# Mutating a minibinder against alpha-galactosidase

The target was alpha-galactosidase from a flowering plant (Mesangiospermae).

Target sequence: MTKETVEILTNKEVIAVNQDPLGVQAKKVRMEGDLEIWAGPLSGYRTAVVLLNRAKMGEPTTIIANWDDLAIPPNMLMEARDLWKHETLKEPIQDKLNVNVGPHSCRMFILTPILPVA

Starting binder sequence: NDDERKFRKFAKKLTRKFVNRREDTIDSNDSDDDKEDKLEDALDDFLRKLKKKAKKSQRSETGRILYDLLDDPDMPLPPIISLIFLIIR

Structure prediction before any mutation:
């Protein structure tokens, strides 16, 4: 109904996750109370992650997705792109994705391997 | 299993129709205001049909997951869109 709805529907990065040629369905990889982590592979060894807080009210809650939950090899360095904010985290991350998620909200990331070559 | 396969097949078709309708609208010669109205209509139609099918598909795990998501009247669009596009692939 609003300009917000249009901004949501024109987010090409979120649509591209669904249209990714790998076509592998994501799964709920962890659940604790109202907190959920959903993840699945994308082409190019990337991983899509949704961190969901189903709580109806309250303060933002920290959700931690470790590499084991996400089927990412231990110690792999990843670039994290926040799709709804259109931001790439300034520092690469390792071992876990750690974010605050408000009630009735989610965060959505694409994690991309950083492969240093000589 | 058979119920899960049938629901997923329906959901994939419906999602593909929505994505196509979105692309057609964005690529049209319509005014920005008309595009906004058409995108909203496309989304409402998509979510309504998906919710209706998910309600009837309670033997499907994916159906149950999506119905729980879509039946929450206060759930905003970003979580809804994120999970649909991540799960229905």
């Amino acid at each position: 109904m609003t300009k917000e709805t249009v901004e949501i529907l024109t987010n090409k990065e979120v649509i591209a996750v669904n249209q990714d040629p790998l076509g592998v369905q994501a799964k709920k990889v962890r659940m604790e109370g109202d907190l959920e982590i959903w993840a699945g592979p994308l082409s190019g060894y990337r991983t899509a992650v949704v961190l969901l807080n189903r709580a109806k009210m309250g303060e933002p809650t920290t959700i931690i997705a470790n590499w084991d939950d996400l089927a990412i090899p231990p110690n792999m360095l990843m670039e994290a792109r926040d799709l709804w904010k259109h931001e790439t985290l300034k520092e690469p991350i390792q071992d876990k994705l750690n974010v605050n998620v408000g009630p009735h909200s989610c965060r959505m990331f694409i994690l991309t391997p950083i492969l240093p070559v000589a | 299993n058979d119920d899960e396969r049938k629901f997923r097949k329906f959901a994939k078709k419906l999602t593909r129709k929505f994505v196509n309708r979105r692309e057609d609208t964005i690529d049209s010669n319509d005014s920005d205001d008309d595009k906004e109205d058409k995108l909203e209509d496309a989304l409402d139609d998509f979510l309504r049909k998906l919710k209706k099918k998910a309600k009837k598909s309670q033997r499907s795990e994916t159906g149950r997951i999506l119905y729980d998501l879509l039946d929450d009247p206060d759930m905003p669009l970003p979580p809804i869109i994120s999970l649909i596009f991540l799960i229905i692939r």

All structures here were computed, and every outcome reflects a prediction about the interface rather than a measured affinity.

## Glu23Leu, Thr25Ala, Asp32Glu and Pro78Glu

The first candidate combined Glu23Leu, Thr25Ala, Asp32Glu and Pro78Glu, and predicted binding was stronger. Binder positions 23, 25 and 32 made no lasting target contact before or after. In helix 4, Glu78 lay against the target's Ile8 and Trp84, as proline had. The contacts did not explain the gain, and no single mutation could be credited. This became the working design.

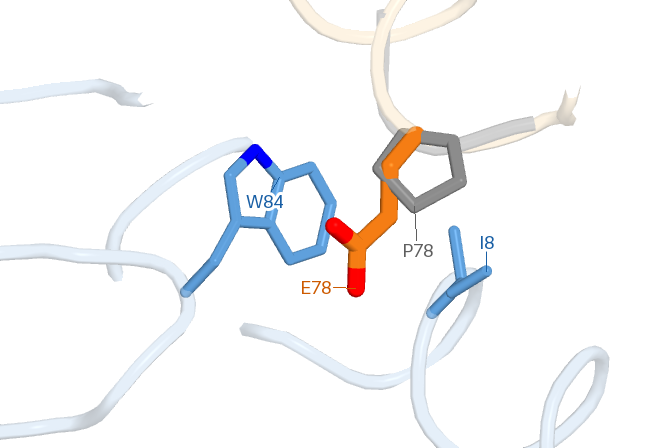
Pro78Glu beside target Ile8 and Trp84, with the old side chain gray, the new one orange and target residues blue. These views use one predicted model apiece and draw its polar contacts as dashes; only those that persist from model to model count as bonds in the text.

## Arg22Leu

Arg22Leu, in helix 1, had a large positive predicted effect. Arginine had hydrogen-bonded to the backbone of target Leu9 and rested on Ile15. Leucine gave up the bond but kept the packing, while the binder's Val19, Leu23 and Leu39 gained contacts with target Gln19, Ile15 and Leu9, respectively. A compact nonpolar side chain probably suited this hydrophobic patch better than a long, charged one. The mutation joined the working design.

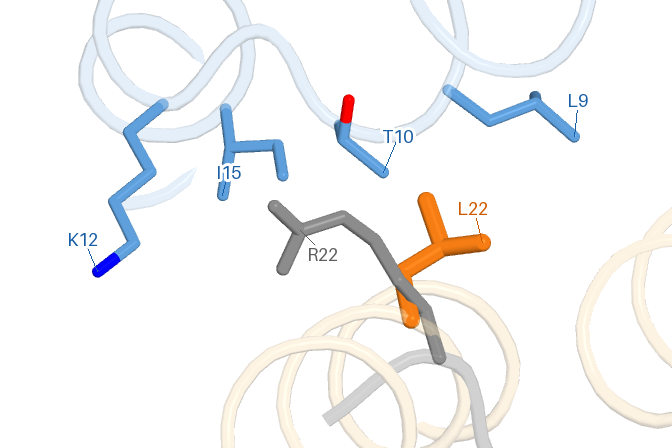
Arg22Leu with target Leu9, Thr10, Lys12 and Ile15.

## Leu23Ile, Pro76Leu, Pro79Arg and Phe85Leu

With Leu23Ile, Pro76Leu, Pro79Arg and Phe85Leu, predicted binding was far weaker. Ile23 still touched target Ile15, but Leu76 lost the loop proline's contact with target His104. In helix 4, Arg79 traded packing on target Leu52, Ser105 and Cys106 for a salt bridge to Glu4, and the smaller Leu85 no longer reached target Val14 or Ile15. The lost packing plausibly outweighed the new charge pair. The set was discarded.

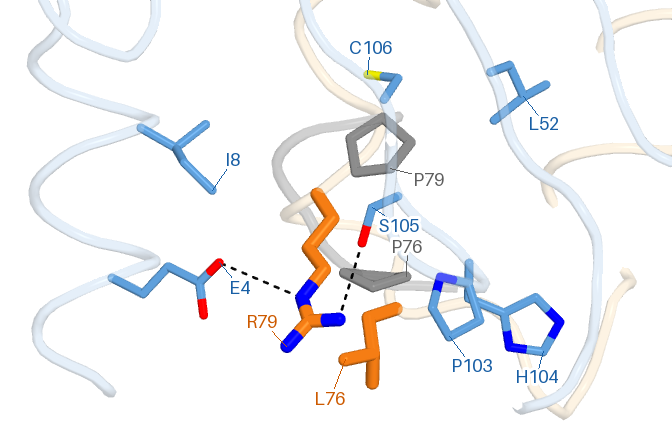
Pro79Arg and Pro76Leu with target Glu4, Leu52, His104, Ser105 and Cys106.

## Leu39His

Leu39His, in helix 2, was predicted to be damaging. Histidine met the same target residues as leucine (Met1, Leu9 and Thr10), but binder Leu22 lost its contact with target Ile15. A polar ring may have fitted this largely nonpolar surface less well, and leucine was retained.

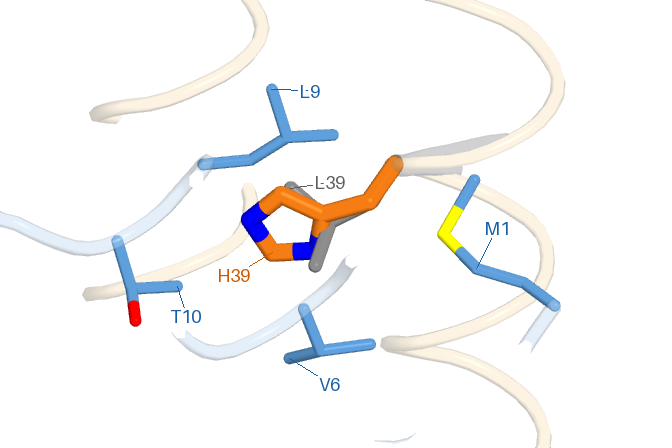
Leu39His with target Met1, Val6, Leu9 and Thr10.

## Asp74Phe, Pro76Val, Pro79His and Arg89Val

The candidate carrying Asp74Phe, Pro76Val, Pro79His and Arg89Val was inferior by the score. Phe74 gained packing on target Lys56, while Val76 only grazed target His104. His79 kept proline's partners and added hydrogen bonds to the target backbone. At the binder's C-terminus, Val89 still lay on target Gly23 and Val24, but lacked arginine's salt bridge to Asp20 and its hydrogen bonds to the Val24 and Pro41 backbone. Those losses were one possible cause, and none of the four mutations was kept.

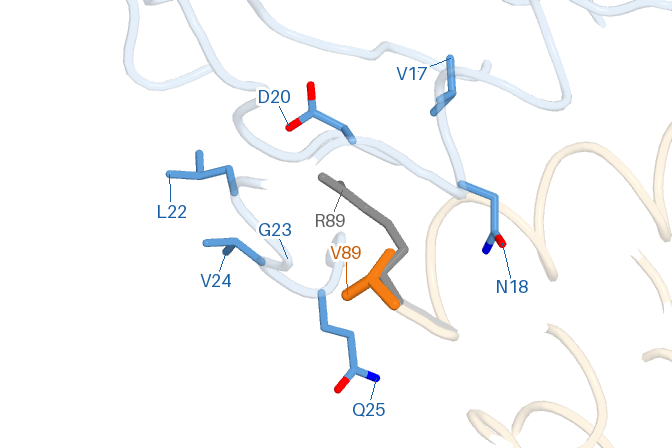
Arg89Val with target Asp20, Gly23, Val24 and Gln25.

## Asp2Asn, Ala25Thr, Glu32Asp and Glu78Gln

Together, Asp2Asn, Ala25Thr, Glu32Asp and Glu78Gln left predicted binding about the same. The first three sites stayed off the interface. Gln78 preserved the packing on target Ile8 and Trp84 and removed a negative charge near target Glu4, suggesting that any repulsion there had cost little. The working design was unchanged.

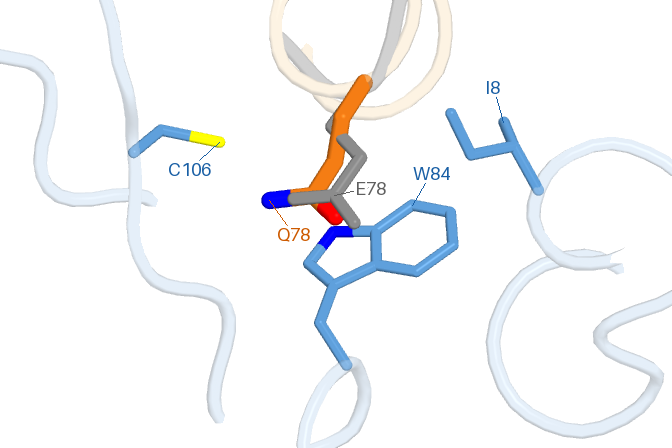
Glu78Gln with target Ile8, Trp84 and Cys106.

## Asp74Gln

Asp74Gln was predicted to be tolerated, without benefit. Both side chains merely brushed target Lys56 and His104 from the binder's loop, so the charge probably mattered little. Aspartate stayed.

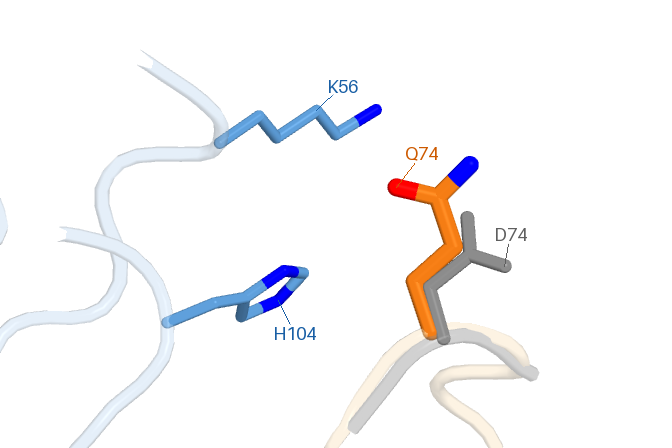
Asp74Gln with target Lys56 and His104.

## Thr15Asn, Glu36Tyr, Ser82Phe and Phe85Tyr

For Thr15Asn, Glu36Tyr, Ser82Phe and Phe85Tyr, the predicted effect was negative. Asn15 added a hydrogen bond to target Asn18, and Tyr36 added one to the backbone of target Met1. In helix 4, Phe82 exchanged serine's hydrogen bond to target Trp84 and packing on Val50 for contacts with Ile8, Val14, Cys106 and Met108. Tyr85 lost touch with target Ile15, as did binder Leu22. The added bulk may have unsettled the helix, though no mutation was isolated. The candidate was dropped.

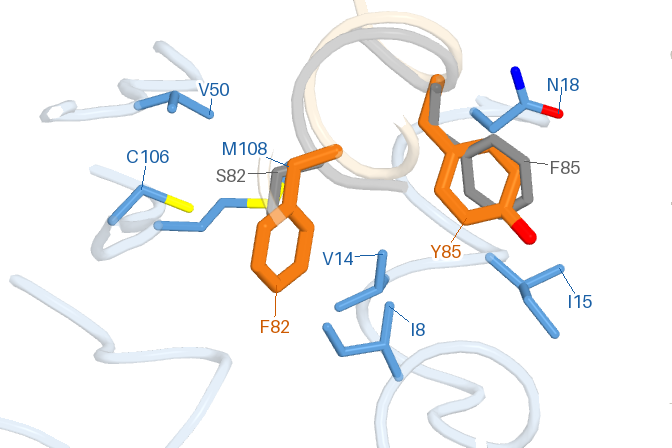
Ser82Phe and Phe85Tyr with target Ile8, Val14, Ile15, Asn18, Val50, Cys106 and Met108.

## Leu23Ser

Predicted binding hardly changed with Leu23Ser. The short serine lost leucine's contact with target Ile15, so this helix 1 contact appeared dispensable. The working design kept leucine.

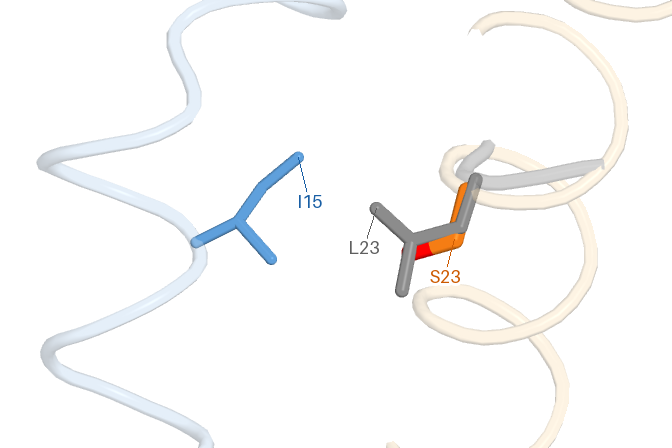
Leu23Ser beside target Ile15.

## Glu78Asp

Glu78Asp was neutral by the score. The shorter acid still lay against target Ile8 and Trp84, although binder Pro79 lost contact with target Leu52. Position 78 seemed undemanding about side-chain length, and the mutation was not adopted.

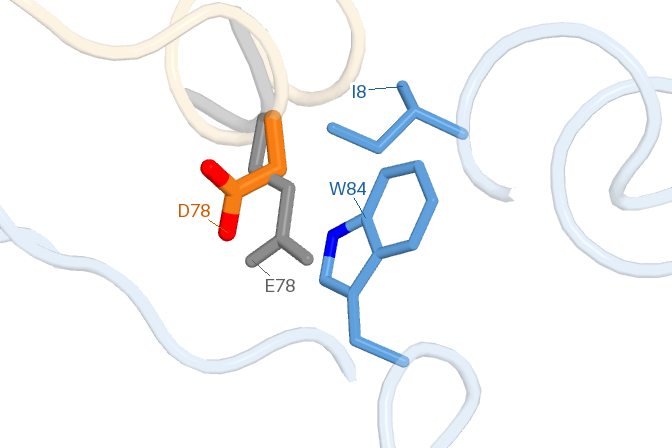
Glu78Asp with target Ile8 and Trp84.

## Glu36Lys

The charge reversal Glu36Lys, in helix 2, had essentially no predicted effect. Lysine rested on target Val6 just as glutamate had, presumably through the hydrocarbon stem that both share. Glutamate remained.

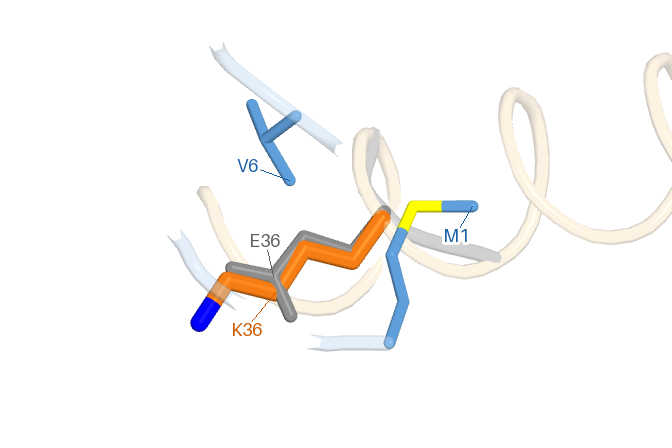
Glu36Lys with target Met1 and Val6.

## Thr15Asn, Ala25Val, Glu78Arg and Leu86Met

Thr15Asn, Ala25Val, Glu78Arg and Leu86Met were predicted to be tolerated as a group, with no net gain. Asn15 again hydrogen-bonded to target Asn18, Val25 stayed clear of the target, and Arg78 formed a salt bridge with target Glu4. Met86, in helix 4, kept leucine's contacts with target Ala26, Ala48 and Val50, losing Trp38 but reaching Ala39, Val49 and Met108. Flexible methionine could apparently adapt to this pocket, although gains and losses among the mutations might have cancelled. The working design stood.

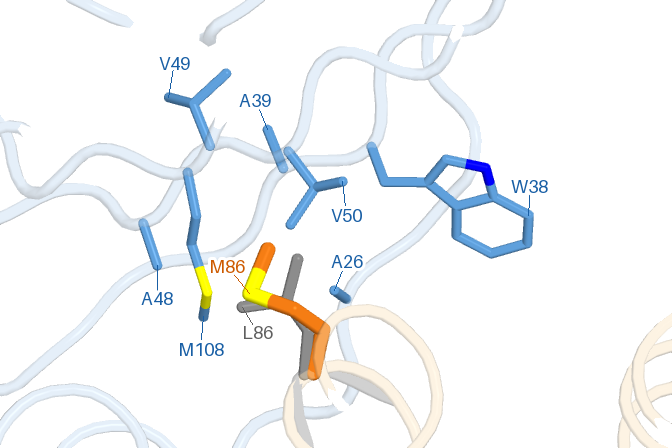
Leu86Met with target Ala26, Trp38, Ala39, Ala48, Val50 and Met108.

## Leu86Tyr

Leu86Tyr weakened predicted binding. Tyrosine kept the backbone hydrogen bond with target Ala26 and added bonds to the backbone of target Gly40 and Ala48, but lost the packing on Trp38. Since methionine had also lost that contact without evident harm, the likelier problem was fitting a large, rigid ring with a polar tip into a nonpolar pocket. Leucine was retained.

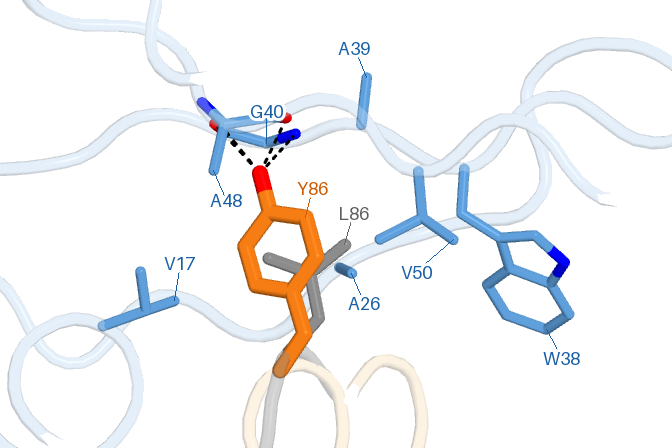
Leu86Tyr with target Val17, Ala26, Trp38, Gly40, Ala48 and Val50.

## Glu40Asp, Leu77Ile, Ser82Lys and Phe85Trp

Combining Glu40Asp, Leu77Ile, Ser82Lys and Phe85Trp was predicted to be severely damaging. Asp40 still touched target Met1, while Ile77 shifted from target Ile8 and Leu9 to Thr5. Lys82 lost serine's hydrogen bond to target Trp84 and pushed a charge toward Ile8, Cys106 and Met108. Trp85 lost contact with target Ile15, as did binder Leu22 and Leu23. Crowding and a buried charge were plausible causes, but could not be separated. The set was rejected.

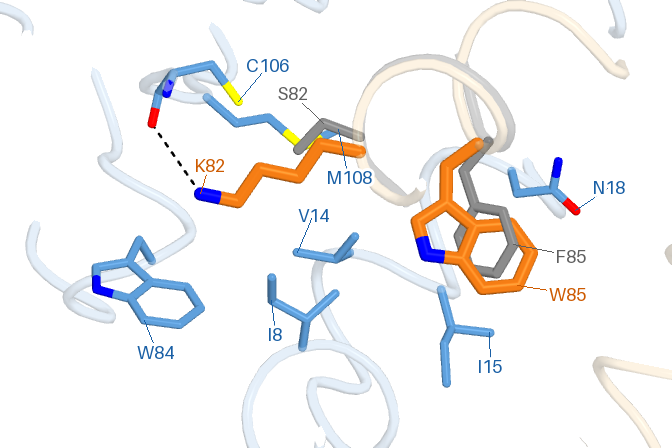
Ser82Lys and Phe85Trp with target Ile8, Val14, Ile15, Asn18, Trp84, Cys106 and Met108.

## Arg8Lys

Arg8Lys, in helix 1, scored about level with the working design. Lysine lost arginine's packing on target Gln25 but preserved the hydrogen bond to it, so either long donor seemed adequate. Arginine stayed.

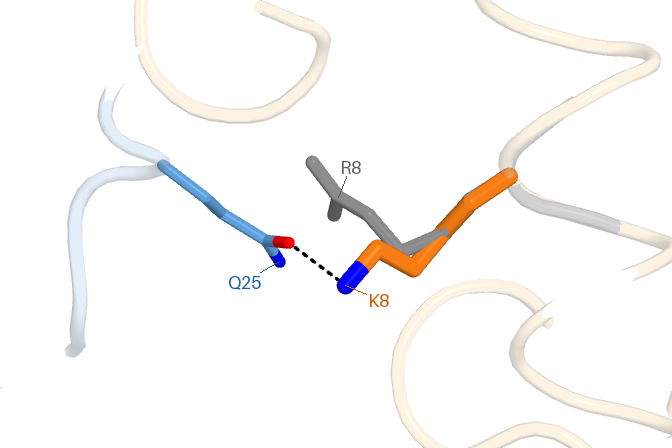
Arg8Lys beside target Gln25.

## Leu77Phe

With Leu77Phe, predicted binding was essentially unchanged. This helix 4 residue moved from target Ile8 and Leu9 to Thr5 and Ile8, suggesting room for a larger hydrophobic group but no reward for it. The mutation was not carried forward.

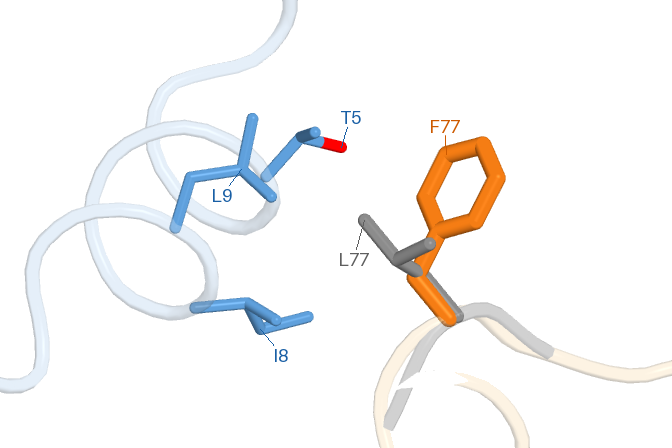
Leu77Phe with target Thr5, Ile8 and Leu9.

## The final design

The best design overall carried Arg22Leu, Glu23Leu, Thr25Ala, Asp32Glu and Pro78Glu. Its interface was modelled with confidence, and its predicted binding was far stronger than that of the starting binder.

Final binder sequence: NDDERKFRKFAKKLTRKFVNRLLDAIDSNDSEDDKEDKLEDALDDFLRKLKKKAKKSQRSETGRILYDLLDDPDMPLEPIISLIFLIIR

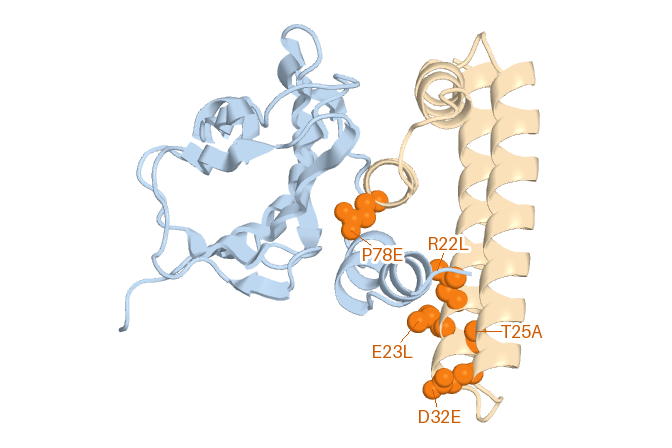
The final complex, with the target pale blue, the binder pale orange and side chains that differ from the start shown as orange spheres.

## What the target wants from a binder

The predictions favored nonpolar side chains against the target's Leu9 and Ile15: leucine over arginine at binder position 22, and leucine over histidine at 39. They also favored leucine over tyrosine at 86, in the pocket formed by target Ala26, Trp38, Ala48 and Val50, where methionine appeared acceptable.

Much of the remaining modelled interface ran through helix 4 and its flanking loops. The binder's Pro76 lay on target His104, Pro79 on Leu52, and Phe85 on Val14 and Ile15, while its small Ser82 bonded to Trp84 and its Arg89 paired with Asp20. Every candidate that altered these binder residues fared worse, so the predictions favored keeping them, although each was changed only alongside others.

Binder positions 8, 23, 36, 74, 77 and 78 tolerated single substitutions. The predictions argued against bulk or charge at 82, tentatively, and against polar rings at 39 and 86. Extra hydrogen bonds and salt bridges did not by themselves signal stronger predicted binding, and well-fitting nonpolar packing appeared to matter more.